Engineer: The target is a META domain-containing protein from Pedobacter chinensis.

Its sequence: MTLSLLSCRKDKDDDKLNLYEGTWEMKSSVNGLNGVRTDYSSGNGNIIILSGSSYEIFSNHQPVTKGTFQIVQETSILTNAMKNRIIYDNSSDVRTFIEKKDNNLTLFIDAYDGPSTIYVKK

The starting nanobody, numbered sequentially: QVQLVESGGGLVRPGGSLRLSCAASGSISIIAAMGWYRQAPGKQRELVARIAYKESTEYADSVKGRFTISRDNAKNAVYLQMNSLKPEDTAVYYCNAVPRLSLKPSYWGQGTQVTVSS

Computed backbone of the complex, before any changes:
């Protein structure tokens, strides 16, 4: 949870947005089609920036796309527990869940053997 | 970076069958998942089927028992076998690929029309 020293306006939705704020570089990924894990060196340039309710994605140091995101809670079929879901650009095409632990950010698609990607905070 | 090419759409009578194919080419190594979506006129695009590792599948409730998704990893392709087609299955069907980065569904095929009418 991140709080402004001058702000008492925080609510649960704002706290979730602030929780994931940062510049996140890809560290590893698991391919959901074949289960293969790939690890990435520091400085690889595969980055997602989360700031406020905005995101920007870089692939190999080049900007790819940007837009808005929301965080909502949904029940995960993998865990049968309420988890935070990231929704890009008001689209509900894919159930992508988001978790933060220390300086690691994990995205995963809520499906058996679904893909996942782990980032480290820069 | 990734190109997706669908084929197999067409006009079919209710109760008929079609098989859709989607081949991926280009930077295949960045793809984390593939699936099929559809969009009928005036409606939002919806997931139809997705296939995961070890052939675990996810289907929209409206197609369970009638549609089967499969894949051929040697050809980097996914298929959608559609049986017992109904008029409400009429839509443009899109192949989709989700890249590892962001897990945002970013690559879409051109779409193939499926029309189910008497």
């Amino acid at each position: 949870m991140t709080l402004s020293l001058l702000s008492c306006r925080k609510d649960k939705d704002d706290d979730k947005l602030n929780l994931y704020e940062g510049t996140w570089e890809m560290k590893s990924s698991v391919n959901g089609l074949n289960g293969v894990r790939t690890d990435y060196s520091s400085g690889n340039g595969n980055i997602i920036i989360l700031s406020g309710s905005s995101y920007e994605i870089f692939s190999n140091h080049q900007p790819v796309t940007k837009g808005t995101f929301q965080i909502v809670q949904e029940t995960s079929i993998l865990t049968n527990a309420m988890k935070n879901r990231i929704i890009y650009d008001n689209s509900s095409d894919v159930r992508t869940f988001i978790e933060k632990k220390d300086n690691n950010l994990t995205l995963f698609i809520d499906a058996y053997d679904g893909p996942s990607t782990i980032y480290v905070k820069k | 970076q990734v190109q997706l090419v669908e084929s197999g759409g067409g006009l079919v009578r209710p109760g008929g069958s079609l098989r859709l194919s989607c081949a991926a080419s280009g930077s295949i190594s960045i793809i984390a998942a593939m699936g099929w979506y559809r969009q009928a006129p005036g409606k939002q695009r919806e997931l139809v089927a997705r296939i995961a590792y070890k052939e675990s599948t996810e289907y929209a409730d409206s197609v369970k028992g009638r549609f089967t998704i499969s894949r051929d990893n040697a050809k980097n392709a996914v298929y959608l076998q559609m049986n017992s087609l109904k008029p409400e299955d009429t839509a443009v069907y899109y192949c989709n690929a989700v890249p590892r980065l962001s897990l945002k569904p970013s690559y879409w095929g051109q779409g193939t029309q499926v029309t189910v009418s008497s």

Analyst: All structures and binding effects here are computed by a model, not measured.

Engineer: The first candidate is L103K, in CDR3. The leucine rests against target L107, F108, I109 and P115, and its backbone hydrogen-bonds to T96. What happens?

Analyst: It is predicted to bind far worse than the starting design, which remains the parent. No reliable pose emerges. The likely problem is the cost of placing a charge against a hydrophobic patch.

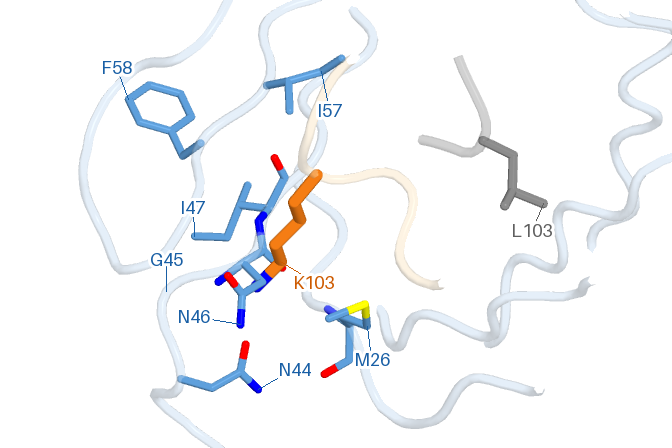
L103K overlaid on the parent's pose near target M26, N46 and I57, with the old side chain gray, the new one orange and target residues blue. Dashes in these pictures mark polar contacts in a single prediction; only those that persist from model to model count as bonds in the text.

Engineer: And S102D? The serine touches target I57 and makes a backbone hydrogen bond to Y88.

Analyst: Computed binding drops sharply, and the model cannot place the binder with confidence. A carboxylate probably pays heavily for losing its water beside I57.

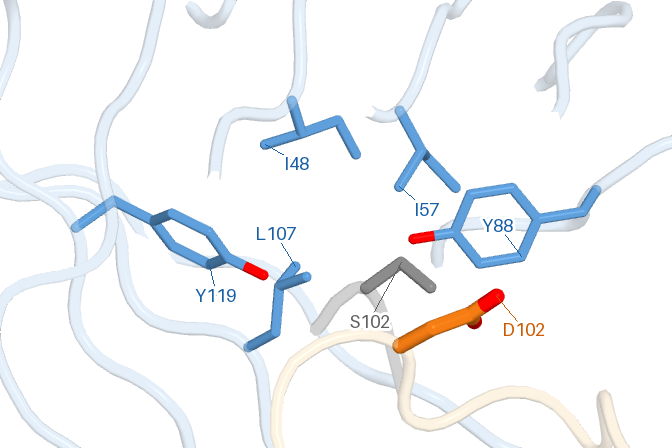
S102D overlaid on the parent's pose, with target I57, Y88 and Y119.

Engineer: What about A52Y in CDR2, where the alanine only grazes target G32 and D113?

Analyst: It is a much better predicted binder and becomes the parent. The tyrosine lies against target I109, A111, D113, G114 and P115. Its broad ring seems to cover surface that a methyl group could not reach.

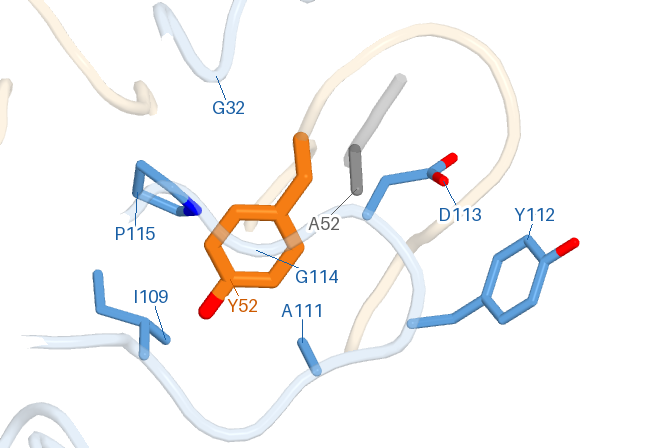
A52Y with target I109 and the loop from A111 to P115.

Engineer: Next is K54G. That lysine just brushes target D113.

Analyst: Computed binding stays about level, so the parent is kept. Glycine also brushes D113. Nearby, binder Y53 gains target N31, while binder Y52 loses D113 and G114. The lysine apparently adds little, despite its acidic neighbor.

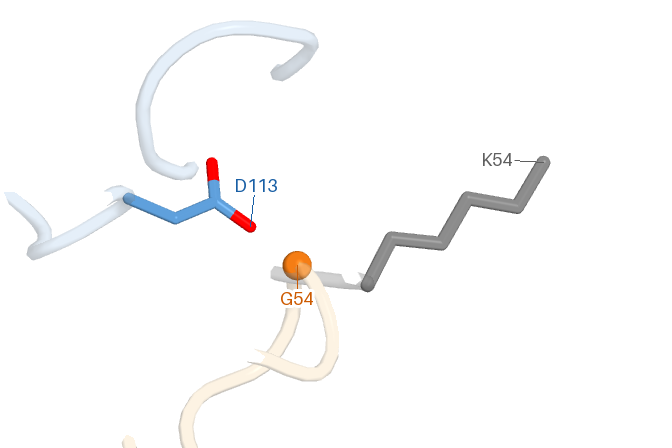
K54G beside target D113.

Engineer: How does L103Y fare? It replaces the leucine lying on target T96, L107, F108, I109 and P115.

Analyst: It scores far below the parent. The pose shifts, the tyrosine meets target I57, V64, T65 and Y88 instead, and binder Y37 loses its hold on target D93. The ring may not fit the space that leucine fills.

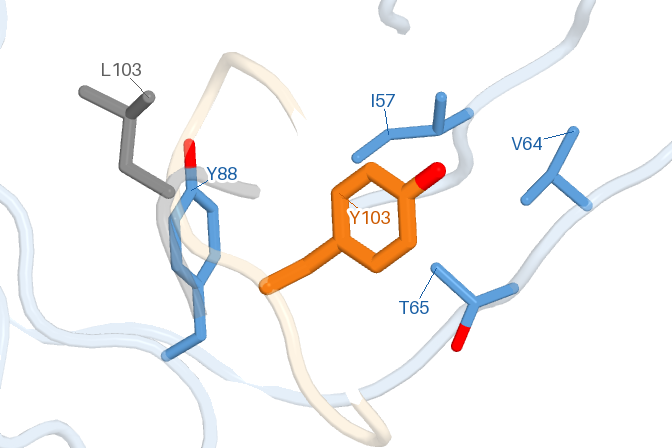
L103Y with target I57, V64, T65 and Y88.

Engineer: And L103V, a smaller side chain for the same patch?

Analyst: The predicted effect is strongly negative, with no dependable pose. Valine is shorter and branches next to the backbone. Together with lysine and tyrosine, it suggests that this site needs leucine's shape as well as its hydrophobicity.

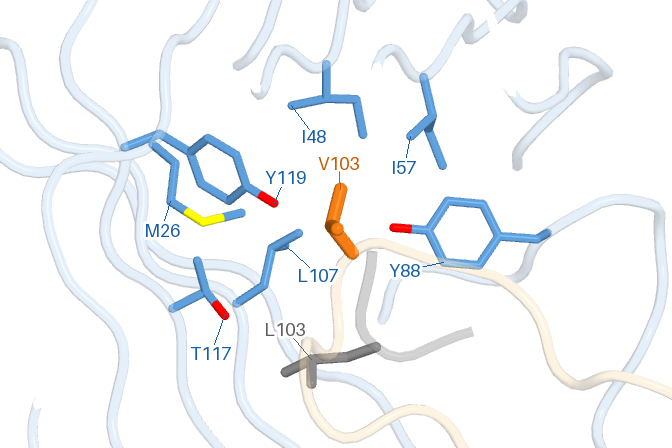
L103V with target I57, Y88, L107 and Y119.

Engineer: Now L101H. This CDR3 leucine sits among target M26, N46, I57, S59 and Y119, with a backbone hydrogen bond to Y119.

Analyst: Computed binding goes up, and this is the new parent. Histidine keeps those neighbors, adds target I47 and I48, and hydrogen-bonds to Y119 and to the backbone of I47 and F58. The site offers polar partners that a leucine side chain cannot use, which probably explains the gain.

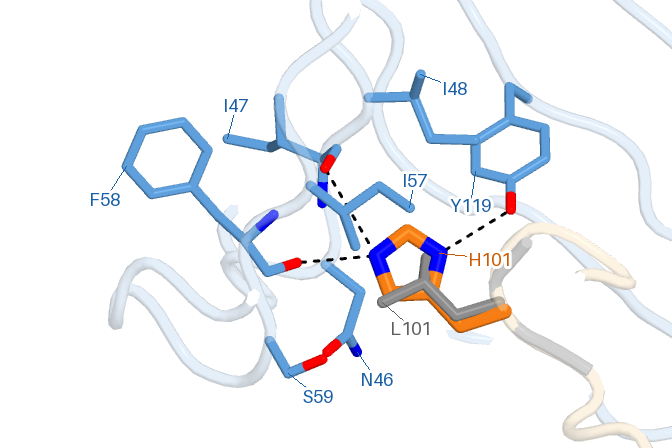
L101H with target N46, I47, I57, F58 and Y119.

Engineer: What about S29D+K54G? Binder S29, in CDR1, has no lasting contact, and K54 skims target D113.

Analyst: The pair is predicted to bind much worse. The aspartate finds no steady partner, and the glycine only skims target L33 and D113. Binder I31 and A32 lose backbone hydrogen bonds to target N31 and G32. Since K54G was neutral on an earlier parent, suspicion falls on S29D, perhaps through the shape of CDR1, but it is not tested alone.

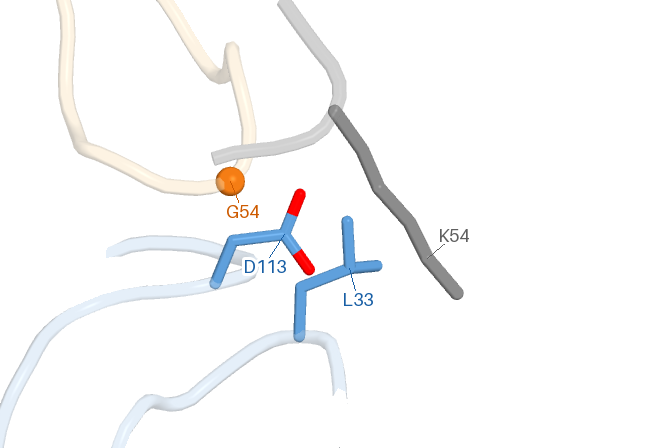
The K54G site of S29D+K54G, with target L33 and D113.

Engineer: Then Y53N+S56T, both in CDR2. Y53 shares a backbone hydrogen bond with target G32 and covers L33, N34, G35 and D113, while S56 hardly reaches target Y112.

Analyst: This is a poorer predicted binder. Threonine now rests on Y112, and asparagine keeps the backbone bond and D113 but gives up L33 through G35. Losing the ring's coverage is a plausible cause, though the substitutions cannot be separated.

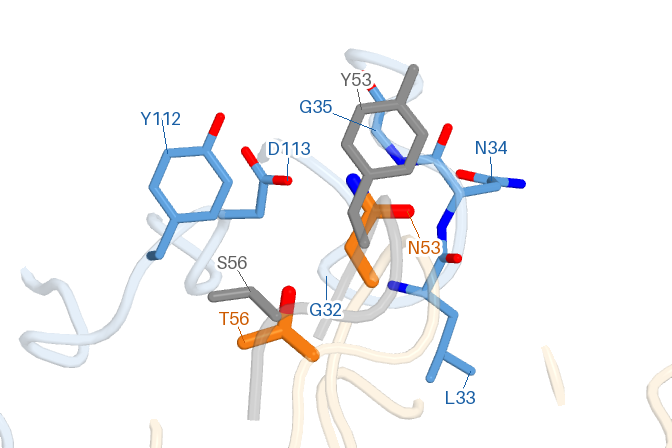
Y53N+S56T with target G32 through G35, Y112 and D113.

Engineer: And R100F in CDR3? The arginine hydrogen-bonds to target S29 and T38, touches N31, and bonds through its backbone to T117.

Analyst: It falls far below the parent in predicted binding. Phenylalanine keeps the T117 bond and lies on target S29 and P115, but the side-chain hydrogen bonds go, as do CDR1 backbone bonds to target N31 and G32. The rigid ring may disturb the neighboring loop.

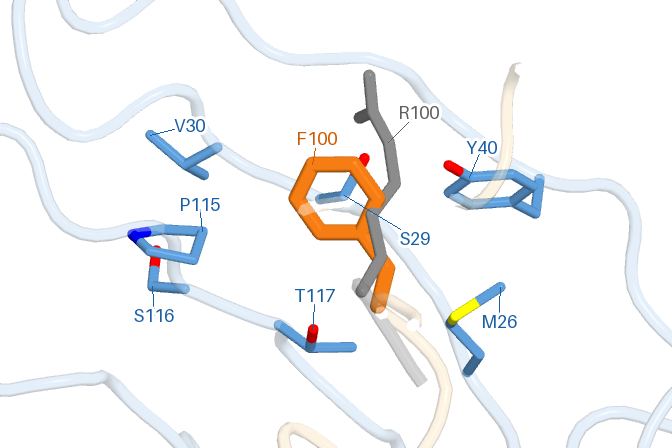
R100F with target S29, P115 and T117.

Engineer: What does I31W+R100S do? It replaces the same arginine, plus a CDR1 isoleucine that touches target L33 and makes a backbone hydrogen bond to N31.

Analyst: Computed binding goes down steeply. The pose moves, tryptophan has no stable contact, and serine only grazes target P115 and T117. Binder A32 loses its backbone pairing with target G32 and L33. A bulky residue could be unseating CDR1, but this pair alone cannot show which substitution is responsible.

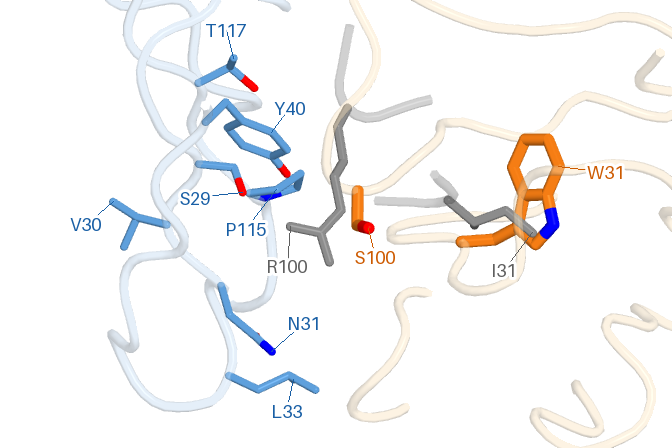
I31W+R100S with target S29, N31, L33, P115 and T117.

Engineer: Next, K104P. This CDR3 lysine lies along target Y55 and Y88.

Analyst: It is predicted to bind far worse. Proline still touches both tyrosines, so those contacts don't explain it. Binder R100 loses its hydrogen bond to target T38, and H101 loses target N46, hinting that proline's constrained backbone distorts the loop.

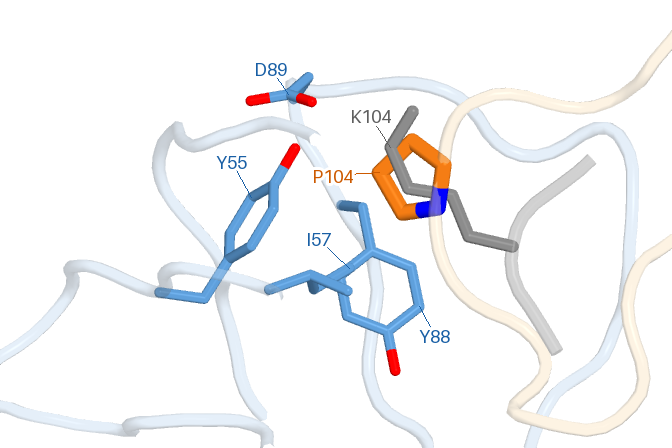
K104P with target Y55, I57, Y88 and D89.

Engineer: How about A32F+H101Q? Binder A32 pairs with the backbone of target G32 and L33 and touches P115. H101 has its hydrogen bonds to target I47, F58 and Y119.

Analyst: The candidate scores well below the parent, a large drop, and adopts a different pose. Phenylalanine lands on target I109, A111 and D113 through P115, while glutamine leaves the histidine's site for a hydrogen bond to target Y40. The ring may compete with binder Y52 for that surface, though either substitution could drive the loss.

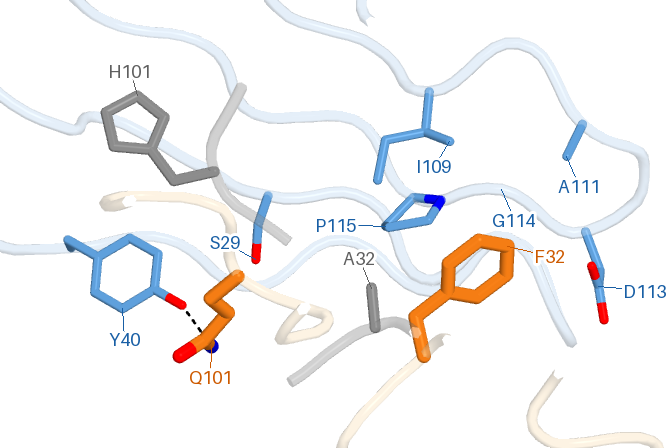
A32F+H101Q with target Y40, I109, A111 and P115.

Engineer: And I51P+R100S? I51, in CDR2, has only a glancing contact with target L33, and R100 still reaches target S29, N31, T38 and T117.

Analyst: The predicted effect is positive, and this becomes the parent. Proline still only glances off L33, and serine keeps just the backbone bond to T117. The contacts don't explain the gain, and neither substitution can take the credit alone. Arginine's side-chain bonds are dispensable here, which makes tryptophan the likelier problem in I31W+R100S.

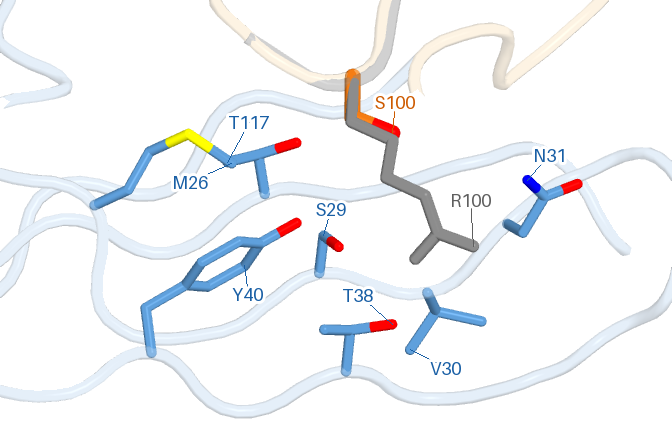
The R100S site of I51P+R100S, with target S29, N31, T38 and T117.

Engineer: What about P51A+L103K? The proline is barely in reach of target L33. The leucine bonds through its backbone to target T96 and rests on L107, F108, I109, P115 and S116.

Analyst: It is a far poorer predicted binder. The binder sits differently, with lysine against target I77 and alanine making no consistent contact. L103K alone also caused a large predicted loss, so it is the probable cause.

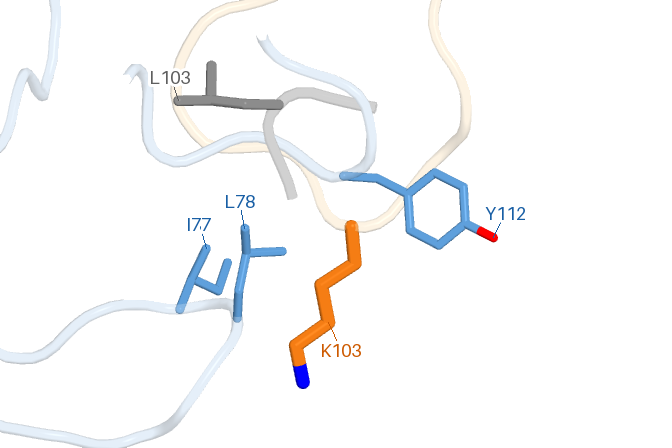
The L103K site of P51A+L103K, with target I77, L78 and Y112.

Engineer: And K54R? In this parent the lysine rests against target D113.

Analyst: Predicted binding is essentially unchanged, and the substitution is not kept. Arginine makes the same contact. With glycine also neutral earlier, the position looks tolerant.

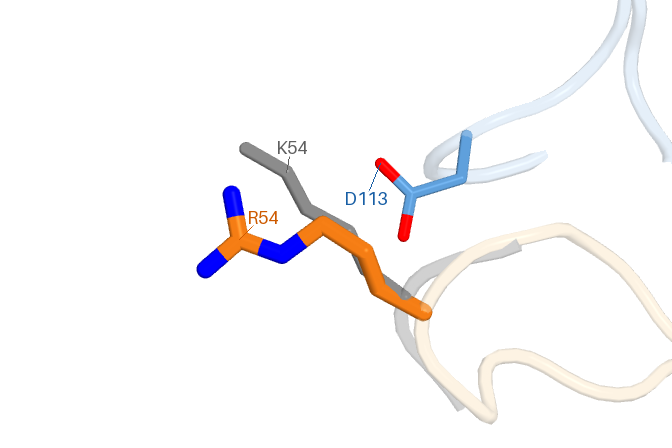
K54R beside target D113.

Engineer: What happens with Y52P? The tyrosine covers target A111, D113, G114 and P115.

Analyst: Computed binding goes down. Proline retains only D113, and binder Y53 loses its backbone bond to target G32. As with the original alanine, a small residue probably leaves too much of this loop uncovered.

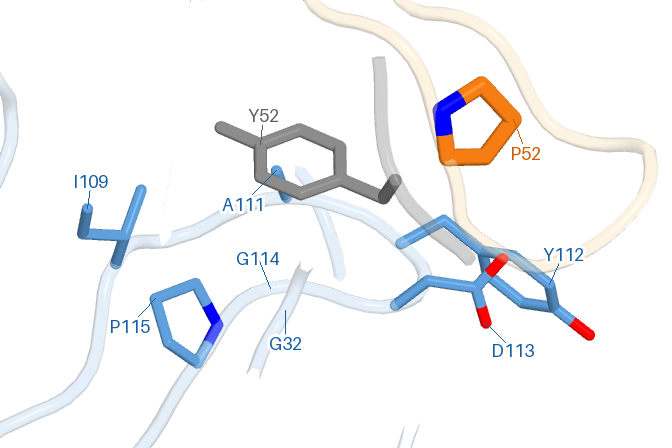
Y52P with target G32 and A111 through P115.

Engineer: And S102A? The serine touches target I57, with backbone hydrogen bonds to Y88 and Y119.

Analyst: It scores level with the parent, which stays. Alanine preserves all those contacts, so the hydroxyl seems unnecessary. Set beside the aspartate result, this suggests a place for a small, uncharged residue.

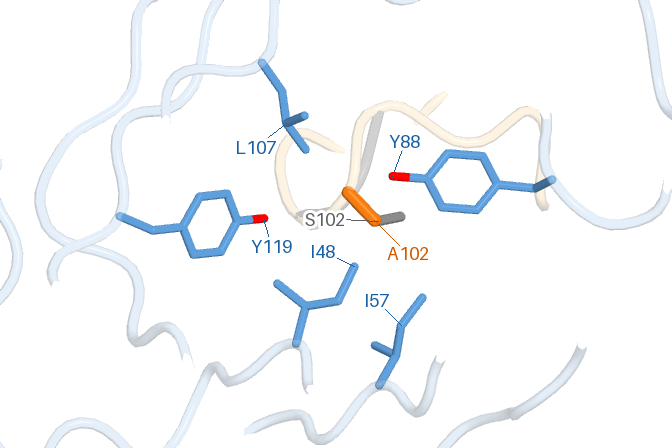
S102A with target I57, Y88 and Y119.

Engineer: Which design comes out best overall?

Analyst: The one carrying I51P+A52Y+R100S+L101H. It is predicted to bind far better than the start, with a confidently modelled interface.

Its sequence: QVQLVESGGGLVRPGGSLRLSCAASGSISIIAAMGWYRQAPGKQRELVARPYYKESTEYADSVKGRFTISRDNAKNAVYLQMNSLKPEDTAVYYCNAVPSHSLKPSYWGQGTQVTVSS

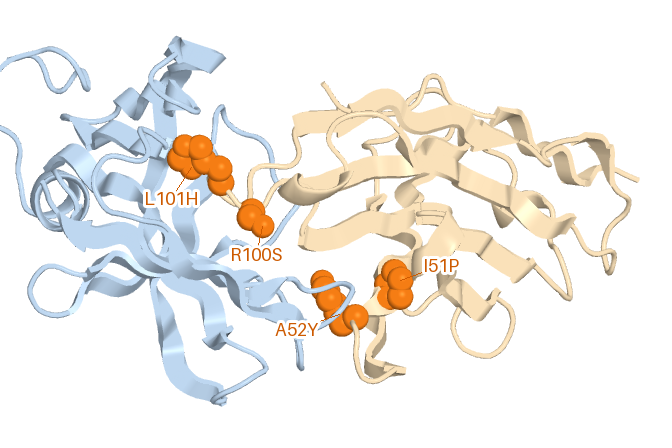
The final complex, with the target pale blue, the binder pale orange and side chains that differ from the start as orange spheres.

Engineer: So what does this target want from a binder?

Analyst: The predictions favor a CDR3 fitted closely against the target's strands. Binder position 103 wants leucine on the hydrophobic patch around target L107, F108 and I109. Position 101 favors histidine, which both packs and hydrogen-bonds near target I47, F58 and Y119. Between them, 102 suits serine or alanine, with its backbone bonding to target Y88 and Y119. Position 100 can be serine, at least alongside P51.

In CDR2, they favor tyrosine at 52 over the target's A111 to P115 loop, and probably tyrosine at 53 over G32 to G35. Position 54 is permissive. Binder I31 and A32 supply backbone bonds to target N31 through L33, which several poorer candidates lose in part, and framework Y37, R45 and W108 gather around target D93.

They argue against lysine, tyrosine or valine at binder position 103, aspartate at 102, phenylalanine at 100, and proline at 52 or 104. Large rings at 31 or 32 and aspartate at 29 also look risky, though that evidence comes only from paired substitutions.